# Mutational analysis of a minibinder against a RelE/ParE family toxin

The target is a bacterial toxin of the RelE/ParE family, part of a type II toxin-antitoxin system. Its binding site spans a patch of β-strands bearing aromatic and basic side chains, together with neighboring helical segments and loops.

Target sequence: MTRRGDRVPRPADPDKWDLFAADNPAGEGWDSLCRSHPSAARAAFDAIQRDPRHRNQRQHPLKGSLGTRSIGGRPLPQWQYEATGGGRIWYCIDDDRHRIWITHAGAAHPKVTE

The binder is a helical miniprotein of 66 residues that meets the site mainly through helix 4.

Starting binder sequence: GLEELYEAIMELYRKFGGKMDAEELFKSFIRRNPEIFRKYMGNLSENDAFIYFGEELQKVEEELSQ

Modelled complex:
């Protein structure tokens, strides 16, 4: 029972996706993005969590060979979210588990294009 | 500049596209093209290098699938 002075709990959202790191390098990239661009990382997290299949200029499926990636032996669709400033987040959509697997997160473009 | 990277990826894709997934292609690219890898991706993390490779791979696939 929530009482006077208590923090009120955030209600569960059954449509909300859970975000996980697919491997240690992806987790390291995510942590680095959160440190360098915290507002952009939060915006990306919220957008992906709410609707991983939303399409716009920043959020769309990857093409060709990158359009799928194996997670736990299962081929899953892979998407890109372009964070502010040229950052990239790649993620797979796992409908069976209602889960998102972050496969890459980084803020830097290659040096030769700078 | 970037033309030599694109051409190296195109040559790899002509040999192994459809036979290897993108991660396998990336590992093969590094093994076959260590000087190009060092020149364009040597200072990048593995994840950032794979992203750069993947962006070029998408361009190659689009070119060759037409």
């Amino acid at each position: 029972m929530t009482r006077r002075g208590d923090r009120v709990p955030r209600p569960a959202d059954p449509d909300k996706w859970d975000l996980f790191a697919a491997d240690n390098p992806a987790g390291e990239g995510w942590d680095s993005l959160c440190r360098s661009h915290p507002s952009a990382a939060r915006a990306a997290f919220d957008a992906i969590q709410r609707d991983p299949r939303h399409r716009n200029q920043r959020q769309h499926p990857l093409k060709g060979s990158l359009g799928t990636r194996s997670i736990g032996g299962r081929p899953l669709p892979q998407w890109q979210y372009e964070a502010t400033g040229g950052g990239r987040i790649w993620y797979c959509i796992d409908d069976d588990r209602h889960r998102i697997w972050i496969t890459h997160a980084g803020a830097a473009h290659p040096k030769v294009t700078e | 500049g970037l033309e030599e990277l694109y051409e190296a990826i195109m040559e790899l894709y002509r040999k192994f596209g459809g036979k290897m997934d993108a991660e396998e292609l990336f590992k093969s690219f590094i093994r076959r093209n260590p000087e190009i890898f060092r020149k364009y991706m040597g200072n990048l993390s593995e994840n950032d290098a794979f992203i750069y490779f993947g962006e070029e791979l998408q361009k190659v696939e689009e070119e060759l699938s037409q």

All structures and mutational effects described here come from calculation, and none has been measured. Each mutant is built on the best design so far and compared with it, and every mutation is in the binder.

## The end of helix 4 and the loop before helix 2

E61F is predicted to impair binding and is not retained. Binder E61 lies against target G64 and S65, hydrogen bonding to both the backbone and the side chain of the serine. Phenylalanine cannot form these bonds, which may be why the mutant has no reliably modelled binding mode.

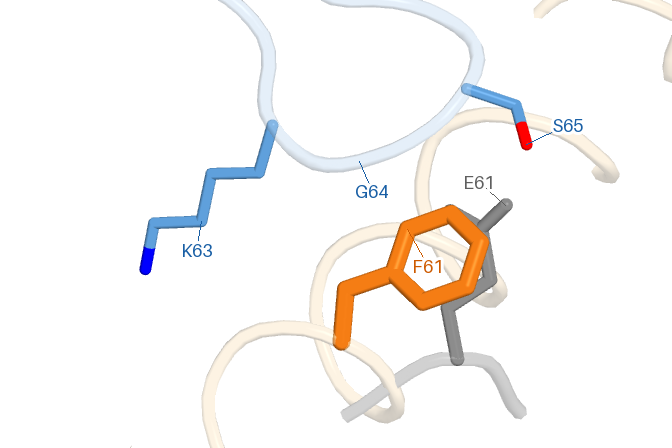
E61F is overlaid on the earlier design's pose near target K63, G64 and S65, with the old side chain gray, the new one orange and target residues blue. These views use one predicted model apiece and draw its polar contacts as dashes; only those that persist from model to model count as bonds in the text.

D21S outperforms the starting design in silico and is carried forward. Neither residue at this loop position contacts the target consistently, so the effect is presumably indirect. Elsewhere, binder E23 and I51 gain packing with target R69 and G106, respectively, and binder D48 gains a hydrogen bond to the backbone of target A107.

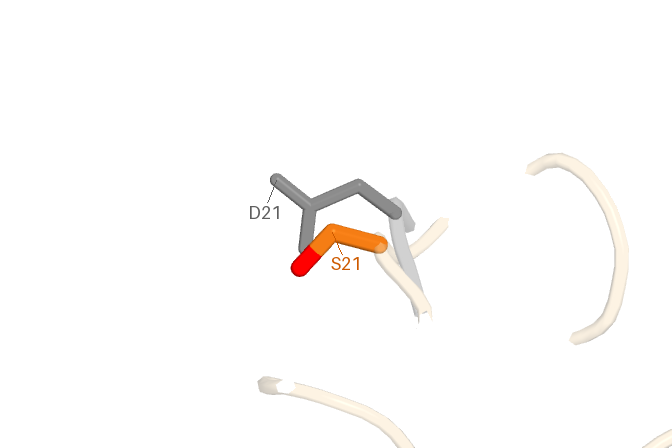
D21S is shown with no target residue near enough to draw.

## The strand surface and the target's K63–L66 segment

D48E/F50M/I51M is computed to be favorable, and all three mutations are adopted. The longer E48 shifts its hydrogen bond from the backbone of target A107 to that of A108, against which it also rests. Binder M50 keeps target W90 and H104 but gives up L66, while binder M51 covers the same residues as the isoleucine. The gain cannot be assigned to any one mutation.

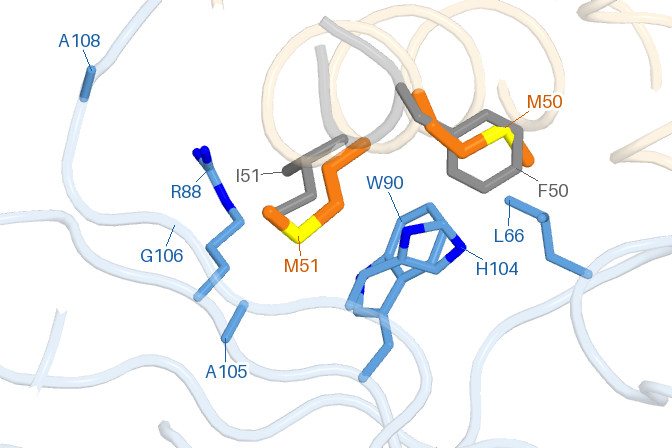
F50M and I51M are shown among target L66, R88, W90 and H104.

Q58W scores far below the best design so far and is discarded. The glutamine hydrogen bonds to the backbone of target K63 and lies against K63 and L66. Tryptophan preserves only the K63 packing, and binder A22 loses target S65, suggesting that the bulky ring fits this segment poorly.

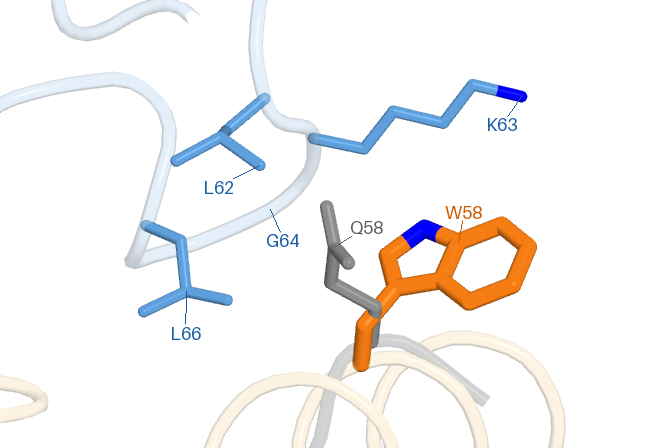
Q58W is shown beside target L62, K63, G64 and L66.

A22L is strongly disfavored by the calculation, so alanine stays. This helix 2 residue nestles against target S65 and L66, whereas leucine reaches only L66. Despite new contacts from binder E23 and L57 to target Q78 and L66, binder E61 loses its packing with target G64 and S65, as does binder E23 with target R69. The larger side chain probably displaces its neighbors.

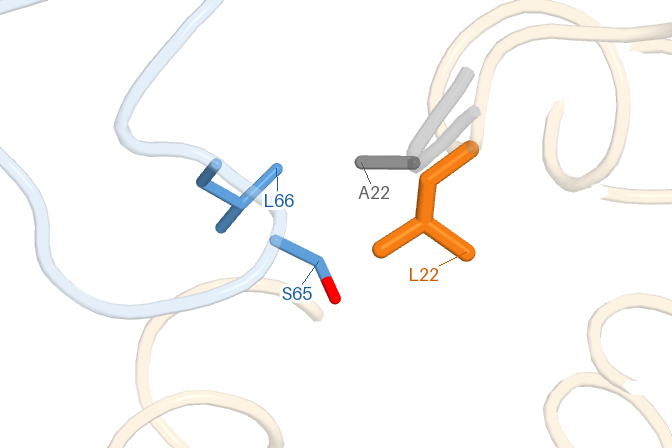
A22L is shown next to target S65 and L66.

L2V/Q58E/E61Q underperforms by a wide margin in silico and is dropped. In helix 1, V2 forfeits the leucine's packing and backbone hydrogen bond with target E114 and merely grazes target V112. Binder E58 retains the glutamine's contacts, and binder Q61 keeps its hydrogen bonds to target S65 but no longer packs there. Lost contacts and the relocated negative charge could both contribute.

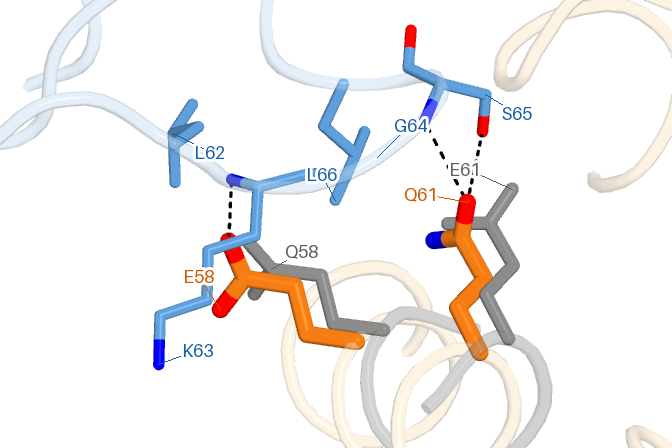
Q58E and E61Q are shown along target residues L62 to L66.

## The target's arginines, H104 and C-terminal loop

E23D/M50G/E55L is computed to be unfavorable and is not kept. The shorter D23 loses the salt bridge to target R69, and G50 leaves target W90 and H104 with little to lean on. Binder L55 touches target R88 and W90 but cannot pair with the arginine's charge as glutamate does. Any of these losses may matter, as may glycine's tendency to loosen a helix.

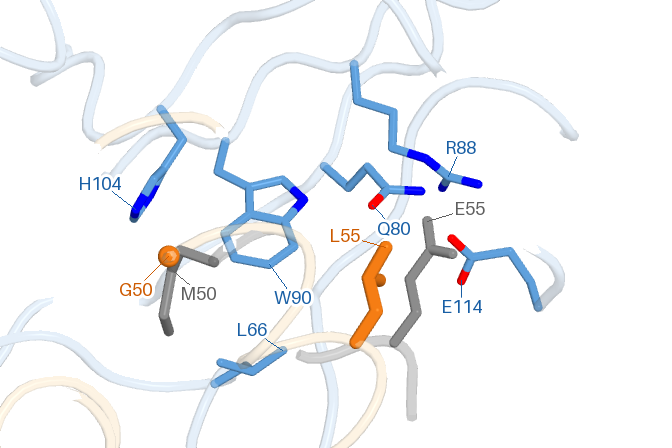
M50G and E55L are shown with target L66, R88, W90 and H104.

N47T scores about level with the best design so far, and asparagine is retained. Threonine exchanges a hydrogen bond to the backbone of target P25 for bonds to target H104 and the A105 backbone. Binder E46 picks up target P25, while binder Q58 and E61 lose some packing, so gains and losses appear to cancel.

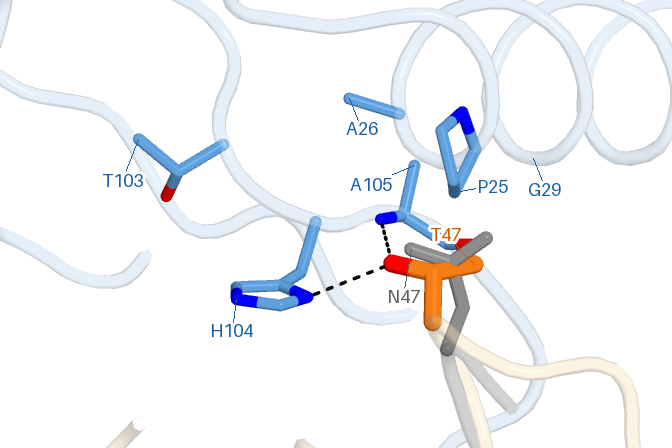
N47T is shown near target P25, H104 and A105.

Y40T is computed to be essentially neutral and is not adopted. The helix 3 tyrosine only brushes target T113, and threonine makes no lasting contact, consistent with a peripheral position.

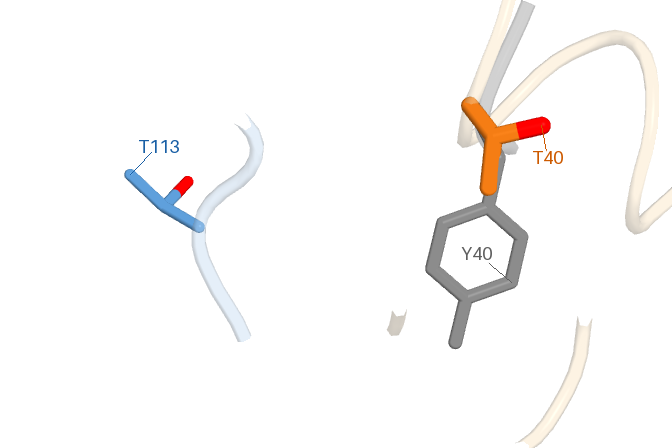
Y40T is shown with target T113.

E23R is predicted to impair binding, so glutamate remains. The new arginine still lies against target R69, but a salt bridge has become a close pair of positive charges. Repulsion and the lost attraction are the likely causes.

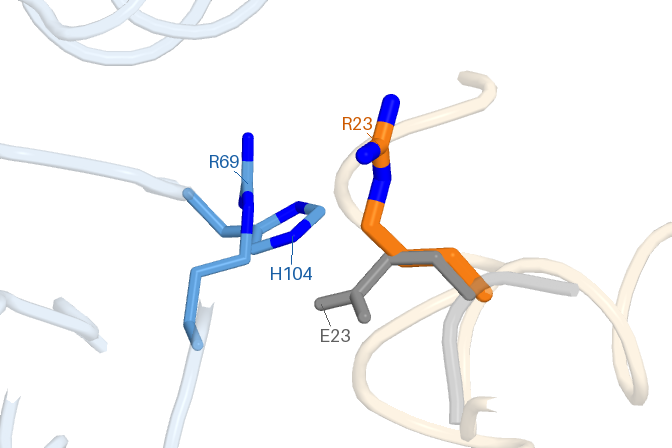
E23R is shown beside target R69 and H104.

Y40F/E55Q/E61Y scores far below the best design so far and is rejected. The complex cannot be modelled with confidence, leaving its contacts unknown. Chemically, Q55 lacks the charge that pairs with target R88, and Y61 puts a ring where a carboxylate bonds to target S65. The result resembles that of E61F, although position 61 is not isolated here.

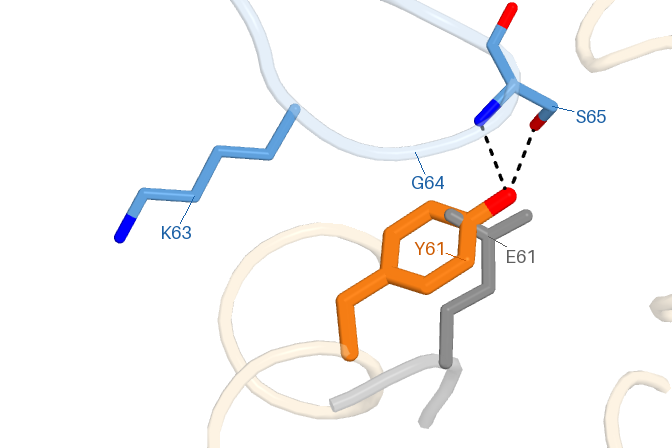
E61Y is shown with target K63, G64 and S65.

## Along helix 4

E56T is favored by the calculation and is carried forward. Neither side chain maintains contact with the target, and the interface contacts do not explain the gain.

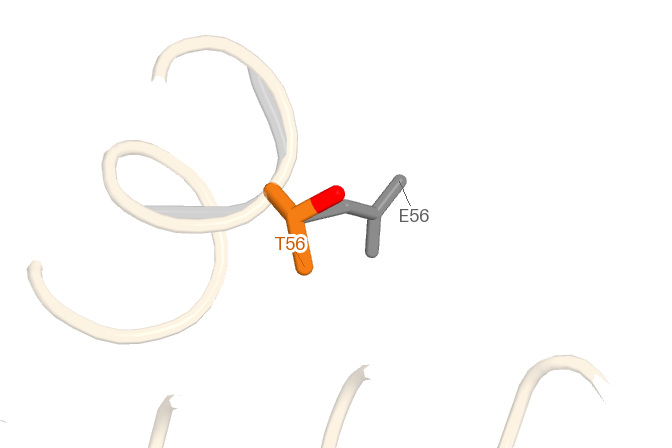
E56T is shown without target residues, as none lies close enough.

M51I, which restores the starting residue, is predicted to improve binding and is kept. Isoleucine gives up target G106 but still sits against R88, W90, H104 and A105, and binder E23 gains a hydrogen bond to target H104. The branched, less flexible side chain may seat better on the strands. This suggests that the earlier D48E/F50M/I51M mutant owes its advantage to position 48, position 50 or both.

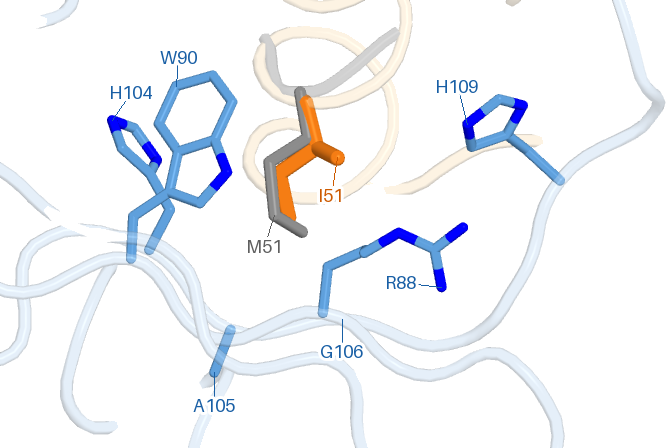
M51I is shown among target R88, W90, H104, A105 and G106.

I51V is computed to be highly unfavorable, and isoleucine stays. Valine, one carbon smaller, holds target R88 and W90 but no longer reaches H104 or A105. Target H104 also loses its hydrogen bond with binder E23 and its packing with binder N47, and binder E48 parts from target G106. Underfilling this spot seems to loosen the surrounding interface.

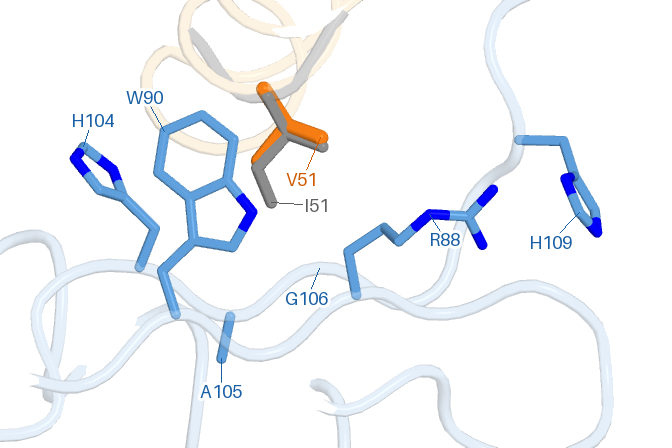
I51V is shown against target R88, W90, H104 and A105.

E48G/Y52F/E61P greatly underperforms in silico and is discarded. No dependable placement on the target emerges. Glycine removes a side chain that engages target G106 and A107, and phenylalanine strips the hydroxyl from a ring lying on target H109 and V112. Proline removes the carboxylate that bonds to target S65. Glycine and proline may also destabilize helix 4, but the contributions cannot be separated.

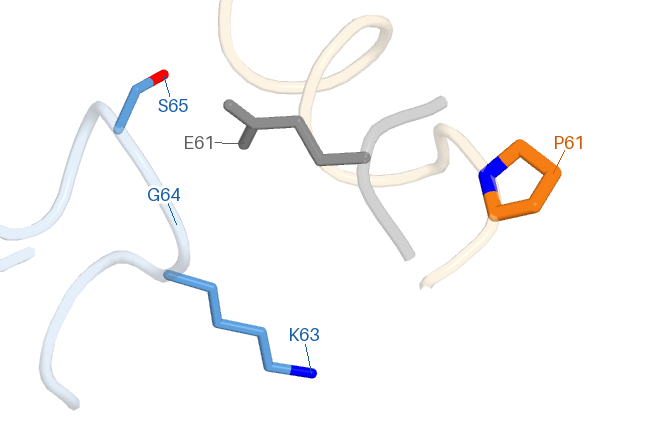
E61P is overlaid on the earlier design's pose beside target K63, G64 and S65.

N47T, now in a design carrying T56 and I51, is strongly disfavored by the calculation and is not kept. Threonine again trades the backbone of target P25 for that of A105, but here asparagine already hydrogen bonds to target H104, so that bond is no gain. Binder E23 also loses its own recently acquired bond to H104. These differences may explain why a previously neutral mutation becomes costly.

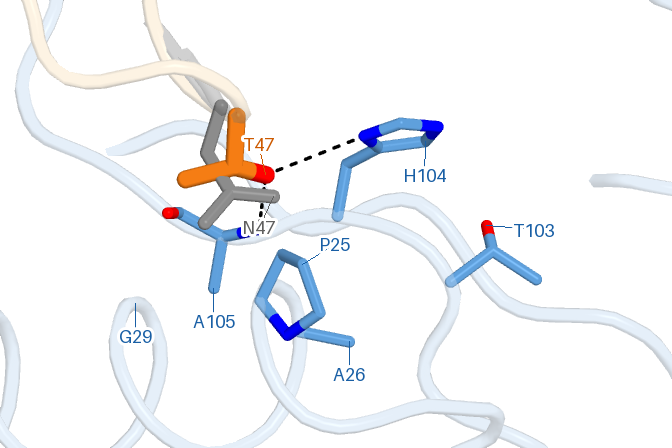
N47T is shown with target P25, T103, H104 and A105.

E48F/I51M/L57I scores below the best design so far and is dropped. Binder F48 replaces a hydrogen bond to the backbone of target A107 with packing against target R88, A107 and A108. Binder M51 additionally reaches target I89, and binder I57, like leucine, only skims target S65. Binder E55 loses a hydrogen bond to target H109. The added packing apparently fails to offset the lost polar contacts, and the earlier preference for isoleucine at 51 may also contribute.

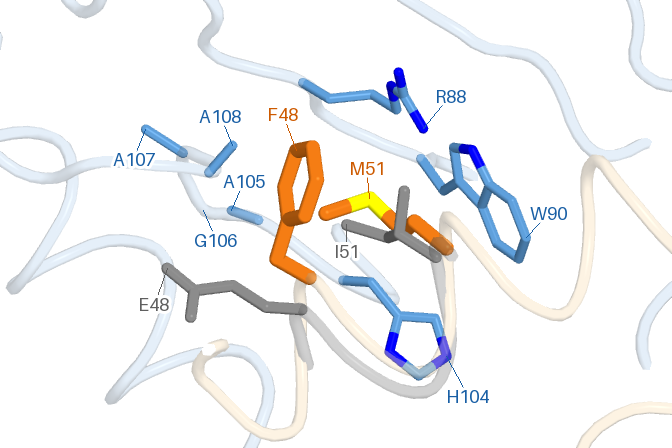
E48F and I51M are shown near target R88, W90, H104, A107 and A108.

## The whole interface

The best design overall is D21S/D48E/F50M/E56T, reached with the M51I reversion. It scores far above the starting design, and its interface is predicted with confidence.

Final binder sequence: GLEELYEAIMELYRKFGGKMSAEELFKSFIRRNPEIFRKYMGNLSENEAMIYFGETLQKVEEELSQ

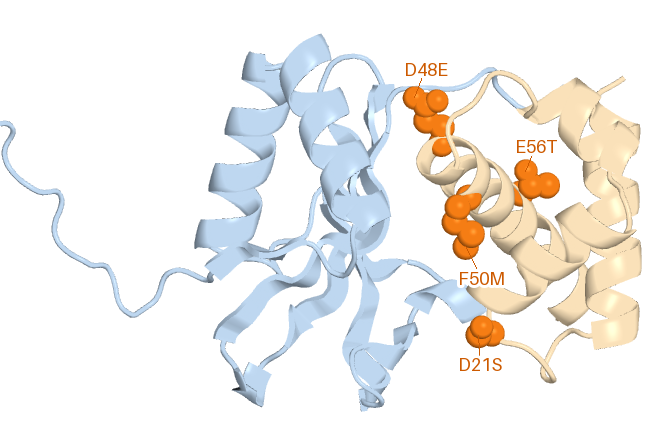
The final complex is shown with the target pale blue, the binder pale orange and side chains that differ from the start as orange spheres.

The predictions favor a hydrophobic center on target W90 and H104, with isoleucine at binder position 51 preferred to methionine and much preferred to valine. Binder M50 and E48 are supported only jointly, and binder Y52 covers the target's C-terminal loop. Glutamates at binder positions 23 and 55 complement target R69 and R88, with the more direct evidence at 23. Around this center, the calculations favor hydrogen bonds from binder N47, Q58 and E61 to the backbone of target P25, K63 and S65, respectively, and a small side chain at binder position 22. They argue against aromatic residues at 58 or 61, extra bulk at 22, positive charge at 23 and, on the evidence of combined mutants alone, glycine or proline in helix 4.